The starting design is a nanobody that lies across a helix and the neighbouring loops and strands of inositol-1-monophosphatase from Gammaproteobacteria. All structures and binding outcomes here are computed predictions, and none has been measured.

Target sequence: MHPMLNIAIRAARKAGNLIAKNYENPESVETSQKGSNDFVTNVDREAEQAIIEIIRKSYPKHTIITEESGELLGEDHDIQWVIDPLDGTTNFIKRLPHFSVSIAVRIKGRTEVAVVYDPMRNELFSAVRGQGAQLNGYRLRGSNARDLDGAIFSNWFPIQSKTTFSSLYEYAD

Starting nanobody: DVQLQESGGGLVQAGGSLRLSCAASGSTSDIDNMGWWRQAPGKEREFVARISSGGKTFLADSVKGRFTISIDSAENTLALQMNRLKPEDTAVYYCFATDDFEYWGQGTQVTVSS

Predicted starting complex, target first:
């Protein structure tokens, strides 16, 4: 397994399991409005922090780009971890079980590793450039696998656009 | 580490019922969720049902109203009660458990004859 893929998977599962626990216990969730129809919760921030901690423990020199914290510049500017800790915050707030964790690793601007984790369905999609796409560690097959591989490694830059990664068909922007 | 062992698969007629069991052993105190996935012939694996340590359940739309997931915490045993089975429910059913890691059972075959 690619070393950065292993760390991305662990980070996504940690954040996703935290998100699912808070989804099931909404009394502890604090919601703030950032703008019209744009919300953030303590769960977004806690999930983001959990991902950052796991990445930094293994790769303290890598750059991390997140929705809430912005750019956490590392000494190695060529390797960037791009994180959306809770894609679908509005669905989370509205009690719709359609949300995910997204983590990508770009090396010199090119996406090499990607993970999308739906914690409610325990669906973890992953890909390494040139190695195809997987669902929970099992290789995807057929036209859906080719479409997903292309979508994961299409131009994801800039990451500021939110995308839904909870379905097989909606990885890329 | 967590070890999972499924049982209860088999052949059943359409409209019938079957109960799957999954015994969990090892370091089970930190498990957040348990559940079931399945893989039909020629298809990708798909989610069936999950239950959290707090007892909350979530089922796939395709099995809502027909399947029930439960856990016997005294025996560390996950169960999936499958009622009104259809030929499209034919699959290998995998038990899973998650903490910071993910654990899978070996799978048990369910075959629903028309």
């Amino acid at each position: 397994m690619h070393p950065m893929l292993n760390i991305a998977i662990r980070a996504a599962r940690k954040a996703g399991n935290l998100i699912a626990k808070n989804y099931e216990n909404p009394e502890s969730v604090e919601t703030s409005q950032k703008g019209s129809n744009d919300f953030v919760t303590n769960v977004d921030r806690e999930a983001e922090q959990a991902i950052i901690e796991i990445i930094r423990k293994s790769y303290p020199k890598h750059t991390i780009i997140t929705e809430e914290s912005g750019e956490l510049l590392g000494e190695d500017h060529d390797i960037q971890w791009v994180i959306d800790p809770l894609d679908g915050t509005t669905n989370f707030i509205k009690r719709l079980p359609h949300f995910s964790v997204s983590i990508a690793v770009r090396i010199k601007g090119r996406t090499e590793v990607a993970v999308v984790y739906d914690p409610m369905r325990n669906e973890l999609f992953s890909a390494v450039r040139g190695q195809g796409a997987q669902l929970n560690g099992y290789r995807l097959r057929g036209s859906n696998a080719r479409d997903l591989d292309g979508a994961i490694f299409s131009n994801w830059f800039p990451i500021q656009s939110k995308t839904t990664f909870s379905s097989l068909y909606e990885y890329a922007d | 580490d967590v070890q999972l062992q499924e049982s209860g698969g088999g052949l059943v007629q359409a409209g019938g019922s079957l109960r799957l069991s999954c015994a969990a052993s090892g370091s089970t105190s930190d498990i957040d969720n348990m559940g079931w996935w399945r893989q039909a012939p020629g298809k990708e694996r798909e989610f069936v049902a999950r239950i959290s340590s707090g007892g909350k359940t979530f089922l796939a739309d395709s099995v809502k109203g027909r399947f029930t997931i439960s856990i016997d915490s005294a025996e560390n045993t996950l169960a999936l009660q499958m009622n009104r089975l259809k030929p499209e429910d034919t699959a290998v059913y995998y038990c899973f458990a998650t903490d910071d890691f993910e654990y899978w059972g070996q799978g048990t075959q369910v075959t629903v004859s028309s």

Numbering runs sequentially along each chain, with no antibody scheme applied. The binder's CDR1 and CDR3 loops set acidic side chains against R13, K14 and K21 on the target helix, while CDR2 meets target E24 and M120. Binder framework residues W37, R45, F47 and W104 cover the target surface around R121, L135 and Y138.

Problem: What does F96Q do in the binder's CDR3?

Solution: The modelled interaction gets weaker. F96 rests against target N122, and the glutamine variant has no reliable pose, suggesting that the ring provides useful support.

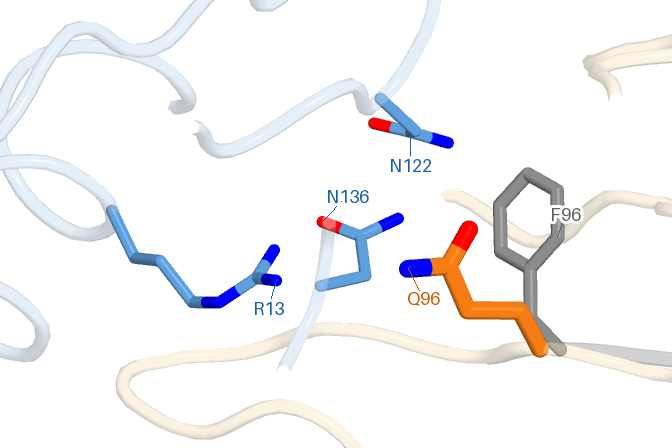
F96Q beside target R13, N122 and N136, with the old side chain gray, the new one orange and target residues blue. Only one of the repeated predictions is pictured each time, with dashes for its possible hydrogen bonds; some don't hold up in repeat predictions, and the text doesn't count them.

Problem: How does D100E, also in CDR3, fare?

Solution: It brings a predicted gain and becomes the current lead. Aspartate forms a salt bridge with target K14. Glutamate keeps that bridge and also pairs with target R10, probably because its extra carbon extends its reach along the helix.

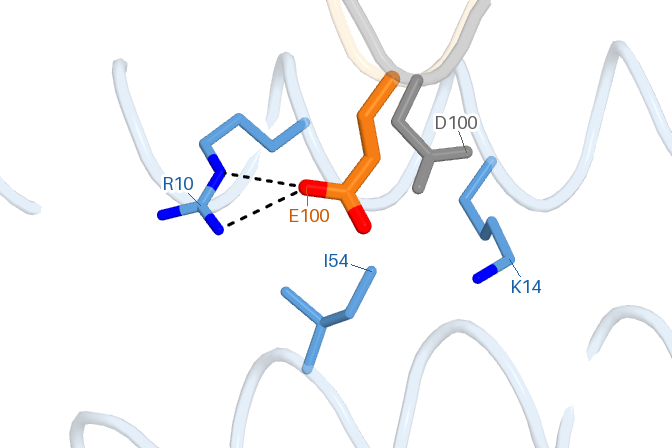
D100E with target R10, K14 and I54.

Problem: What happens when D32N removes a charge from CDR1?

Solution: The variant underperforms in silico. In the current lead, D32 hydrogen-bonds to target N17, which asparagine only grazes. Binder E100 also stops packing against target K14, so the effect may spread beyond CDR1.

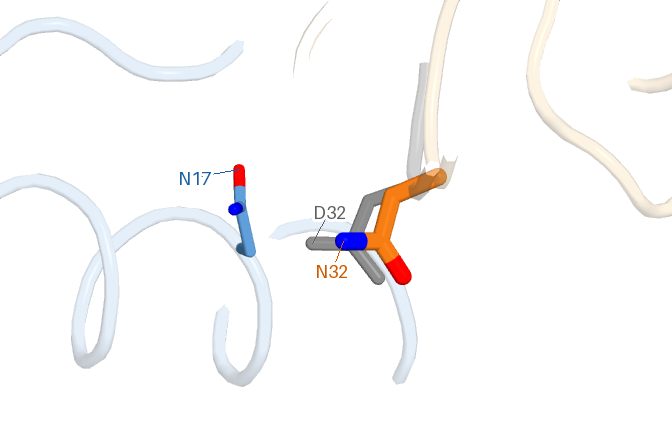
D32N next to target N17.

Problem: How does CDR2 respond to S52P?

Solution: The predicted loss is large. Serine hydrogen-bonds to target E24, while the proline variant cannot be placed with confidence. Proline lacks the hydroxyl, and its ring may distort the loop.

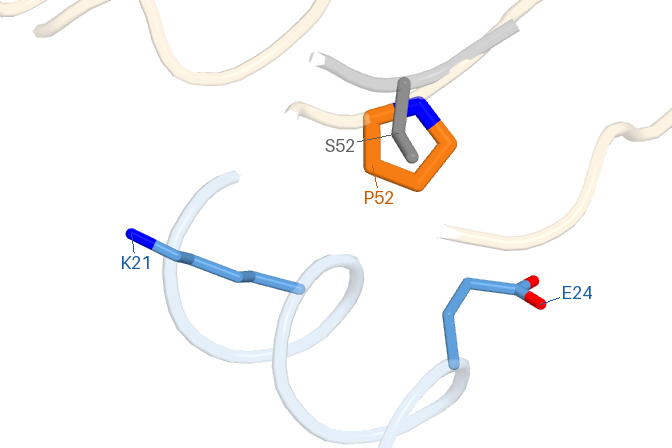
S52P near target K21 and E24.

Problem: What comes of T98Q in CDR3?

Solution: Modelled binding weakens. Threonine only brushes target N17 and N122, yet glutamine leaves the pose uncertain. The contacts alone do not explain this.

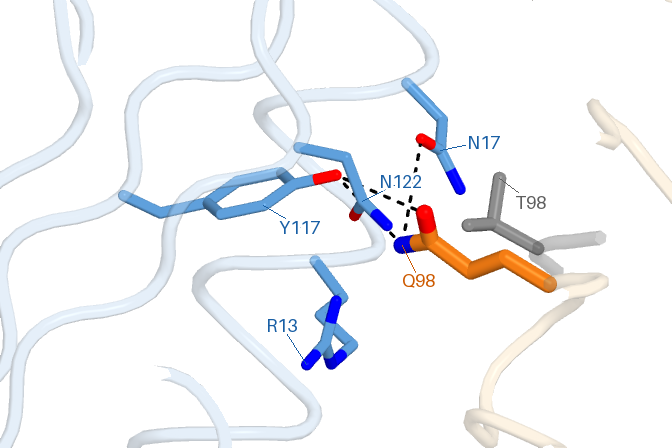
T98Q among target R13, N17, Y117 and N122.

Problem: What is the effect of R50V in CDR2?

Solution: The modelled interaction gets much weaker. Arginine forms a salt bridge with target E24 and lies against target M120. Valine, short and uncharged, probably cannot span that space, and no dependable pose emerges.

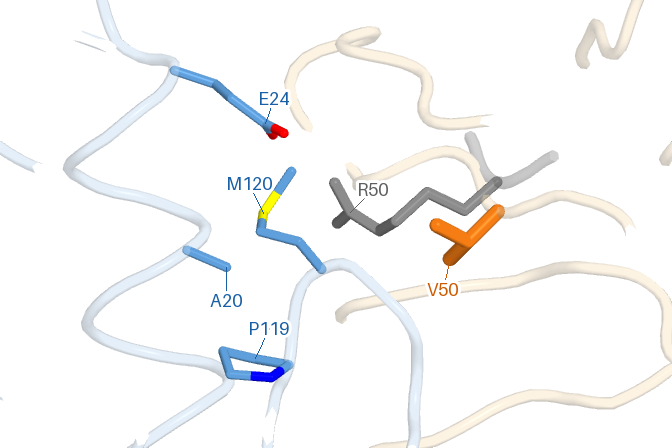
R50V with target A20, E24, P119 and M120.

Problem: What about reversing that charge with R50E?

Solution: This variant underperforms badly in silico and has no convincing pose. An acid replaces the arginine that pairs with target E24, so repulsion is a plausible contributor.

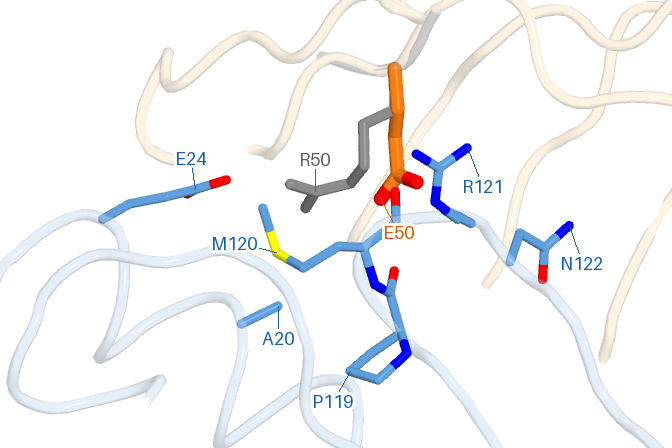
R50E laid onto the earlier design's pose, near target E24, M120 and R121.

Problem: Does K56S, further along CDR2, change anything?

Solution: Yes, it gives a predicted loss. Serine still touches target E24, as lysine does, but offers no complementary charge. The salt bridge from binder E100 to target K14 also disappears, and either change could matter.

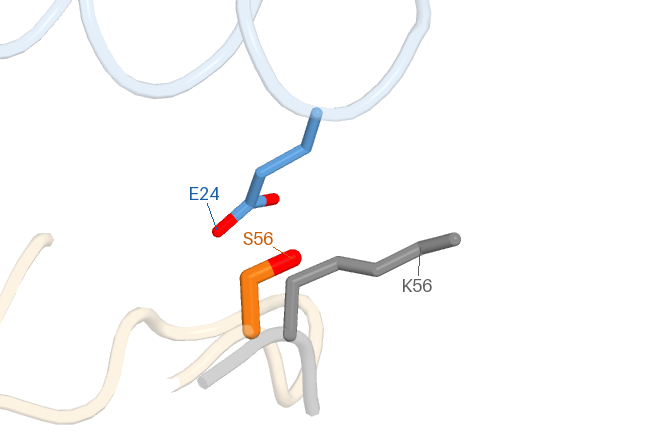
K56S beside target E24.

Problem: How does the aromatic mutation R50Y do?

Solution: Predicted binding falls sharply. Arginine's contacts with target E24 and M120 give way to an uncertain pose, perhaps because a rigid, neutral ring cannot stand in for a flexible, positive chain.

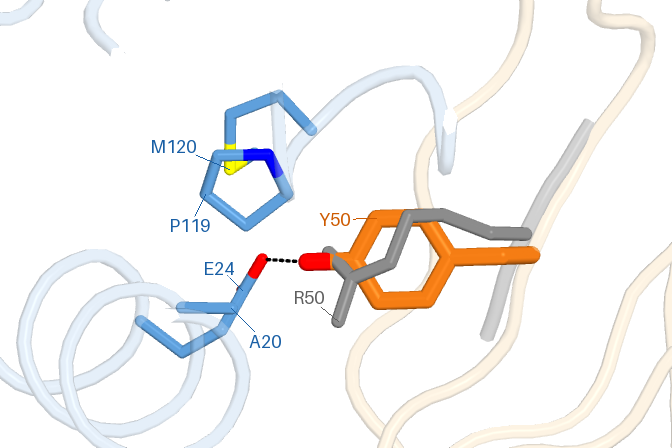
R50Y near target A20, E24, P119 and M120.

Problem: What does T98H bring to CDR3?

Solution: It brings a large predicted loss. Threonine's light touch on target N17 and N122 looks dispensable, but histidine, like glutamine, yields no trustworthy pose. Space may be tight here, or threonine may shape the loop.

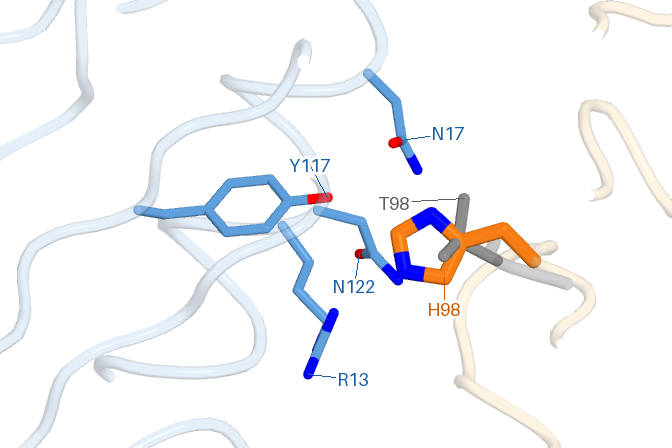
T98H among target R13, N17, Y117 and N122.

Problem: Where does K56D leave the design?

Solution: It underperforms the current lead in silico. Lysine sits against target E24, whereas the aspartate variant has no settled placement. Together with the serine result, this suggests a preference for a long, positive side chain.

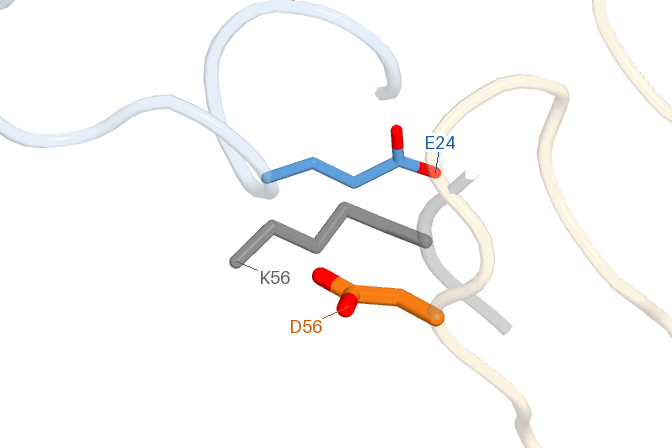
K56D next to target E24.

Problem: What happens when E102Q removes a charge from CDR3?

Solution: The modelled interaction gets stronger, and the mutation joins D100E in the current lead. Glutamine gives up the salt bridge to target R13 but stays against it and hydrogen-bonds to target N122. The amide, which both donates and accepts hydrogen bonds, may suit this spot enough to offset binder E100 also losing its bridge to target K14.

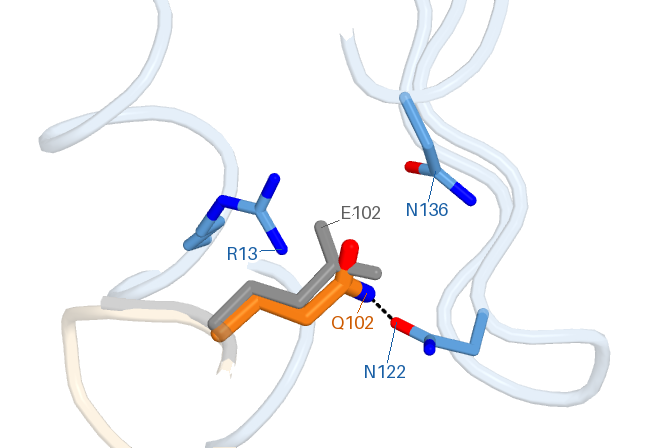
E102Q with target R13, N122 and N136.

Problem: How does S52I play out in CDR2?

Solution: The result is a steep predicted loss, with no reliable pose. Isoleucine cannot make serine's hydrogen bond to target E24, and its branched, nonpolar bulk may crowd the site.

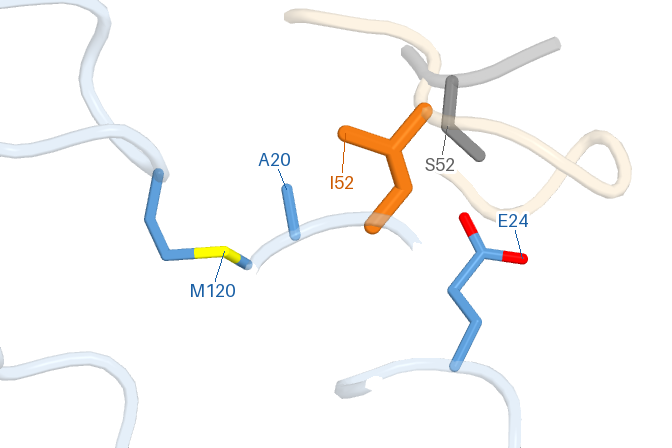
S52I near target A20, E24 and M120.

Problem: What does N33Y do in CDR1?

Solution: It outperforms the current lead by a wide margin in silico and is carried forward. Asparagine hardly reaches target N17. Tyrosine lies along target N17, A20, K21 and E24, hydrogen-bonding to E24 and the K21 backbone, so it appears to fill unused helix surface.

The surroundings adjust too. Binder D32 now leans on target K21, and binder R50 bonds to the target M120 backbone. Binder W37 trades target R121 and N136 for a hydrogen bond to N122, while binder S52 loses its bond to target E24.

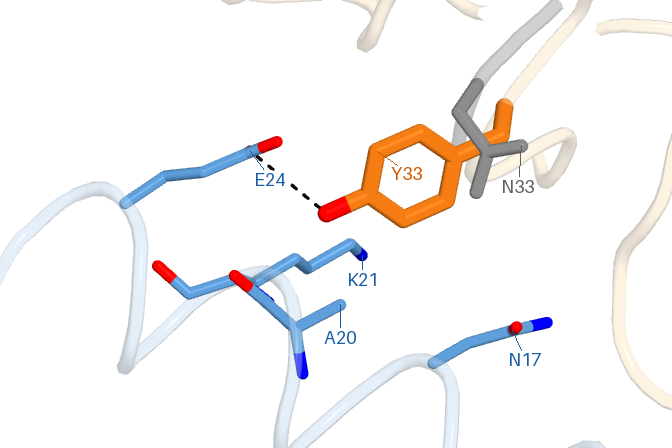
N33Y with target N17, A20, K21 and E24.

Problem: What follows from Y33S, which keeps a hydroxyl without the ring?

Solution: Modelled binding becomes far weaker. Tyrosine's hold on the helix is gone, serine makes no lasting target contact, and several of the surrounding adjustments reverse. The ring seems necessary both to pack and to deliver the hydroxyl.

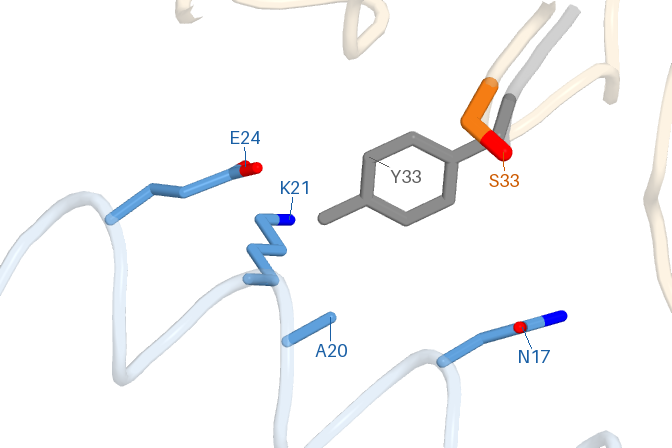
Y33S beside target N17, A20, K21 and E24.

Problem: With binder Y33 in place, how does R50F fare?

Solution: It suffers a large predicted loss, and its pose is uncertain. Phenylalanine's side chain can reproduce neither the salt bridge to target E24 nor the hydrogen bond to the target M120 backbone.

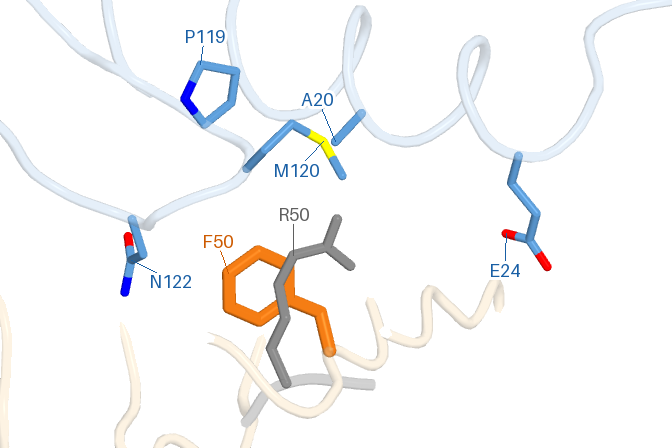
R50F among target A20, E24, P119, M120 and N122.

Problem: And what about R50K?

Solution: Predicted binding is essentially unchanged, so the current lead keeps arginine. Lysine loses the bridge to target E24 but stays against target M120 and hydrogen-bonds to the P119 and M120 backbones. Binder S52 also regains its bond to target E24. At least in this background, a long, positive donor seems to matter more than that particular bridge.

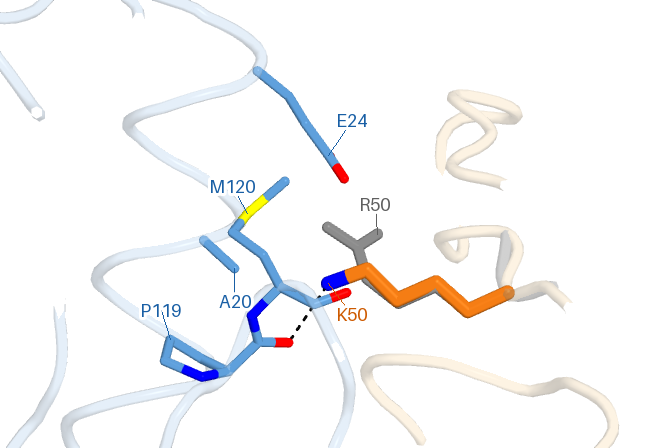
R50K with target A20, E24, P119 and M120.

Problem: What does S52E do to CDR2?

Solution: The modelled interaction gets much weaker. Serine here only skims target E24. Glutamate forms a salt bridge with target K21, but the binder sits differently, possibly displaced by the added bulk and negative charge.

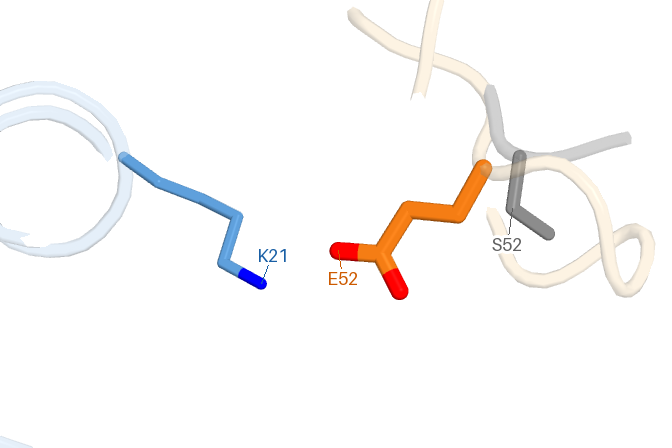
S52E near target K21, with the old binder laid onto the new pose.

The best design overall is N33Y+D100E+E102Q, which far outperforms the start in silico and has a confidently predicted interface.

Final nanobody: DVQLQESGGGLVQAGGSLRLSCAASGSTSDIDYMGWWRQAPGKEREFVARISSGGKTFLADSVKGRFTISIDSAENTLALQMNRLKPEDTAVYYCFATDEFQYWGQGTQVTVSS

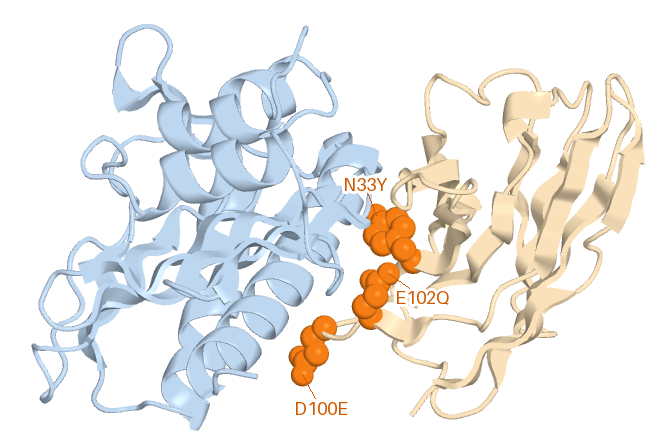
The final complex, with the target pale blue, the binder pale orange and the side chains of N33Y+D100E+E102Q as orange spheres.

Against this target, the predictions favor a binder that covers the helix from R10 to E24. That means tyrosine at binder position 33 for packing and hydrogen bonds, aspartate at 32, glutamate at 100 for reach, and a neutral amide at 102. In CDR2 they favor arginine or lysine at 50, a small serine at 52 and lysine at 56. Binder W37, R45, F47, F58 and W104 supply further contacts, although no variant tests them.

The predictions disfavor nonpolar, aromatic or acidic residues at binder position 50, proline or larger side chains at 52, extra bulk at 98, and removing the rings at 33 or 96. They also favor overall fit above any single salt bridge, since a new bridge can accompany a predicted loss and a surrendered one a predicted gain.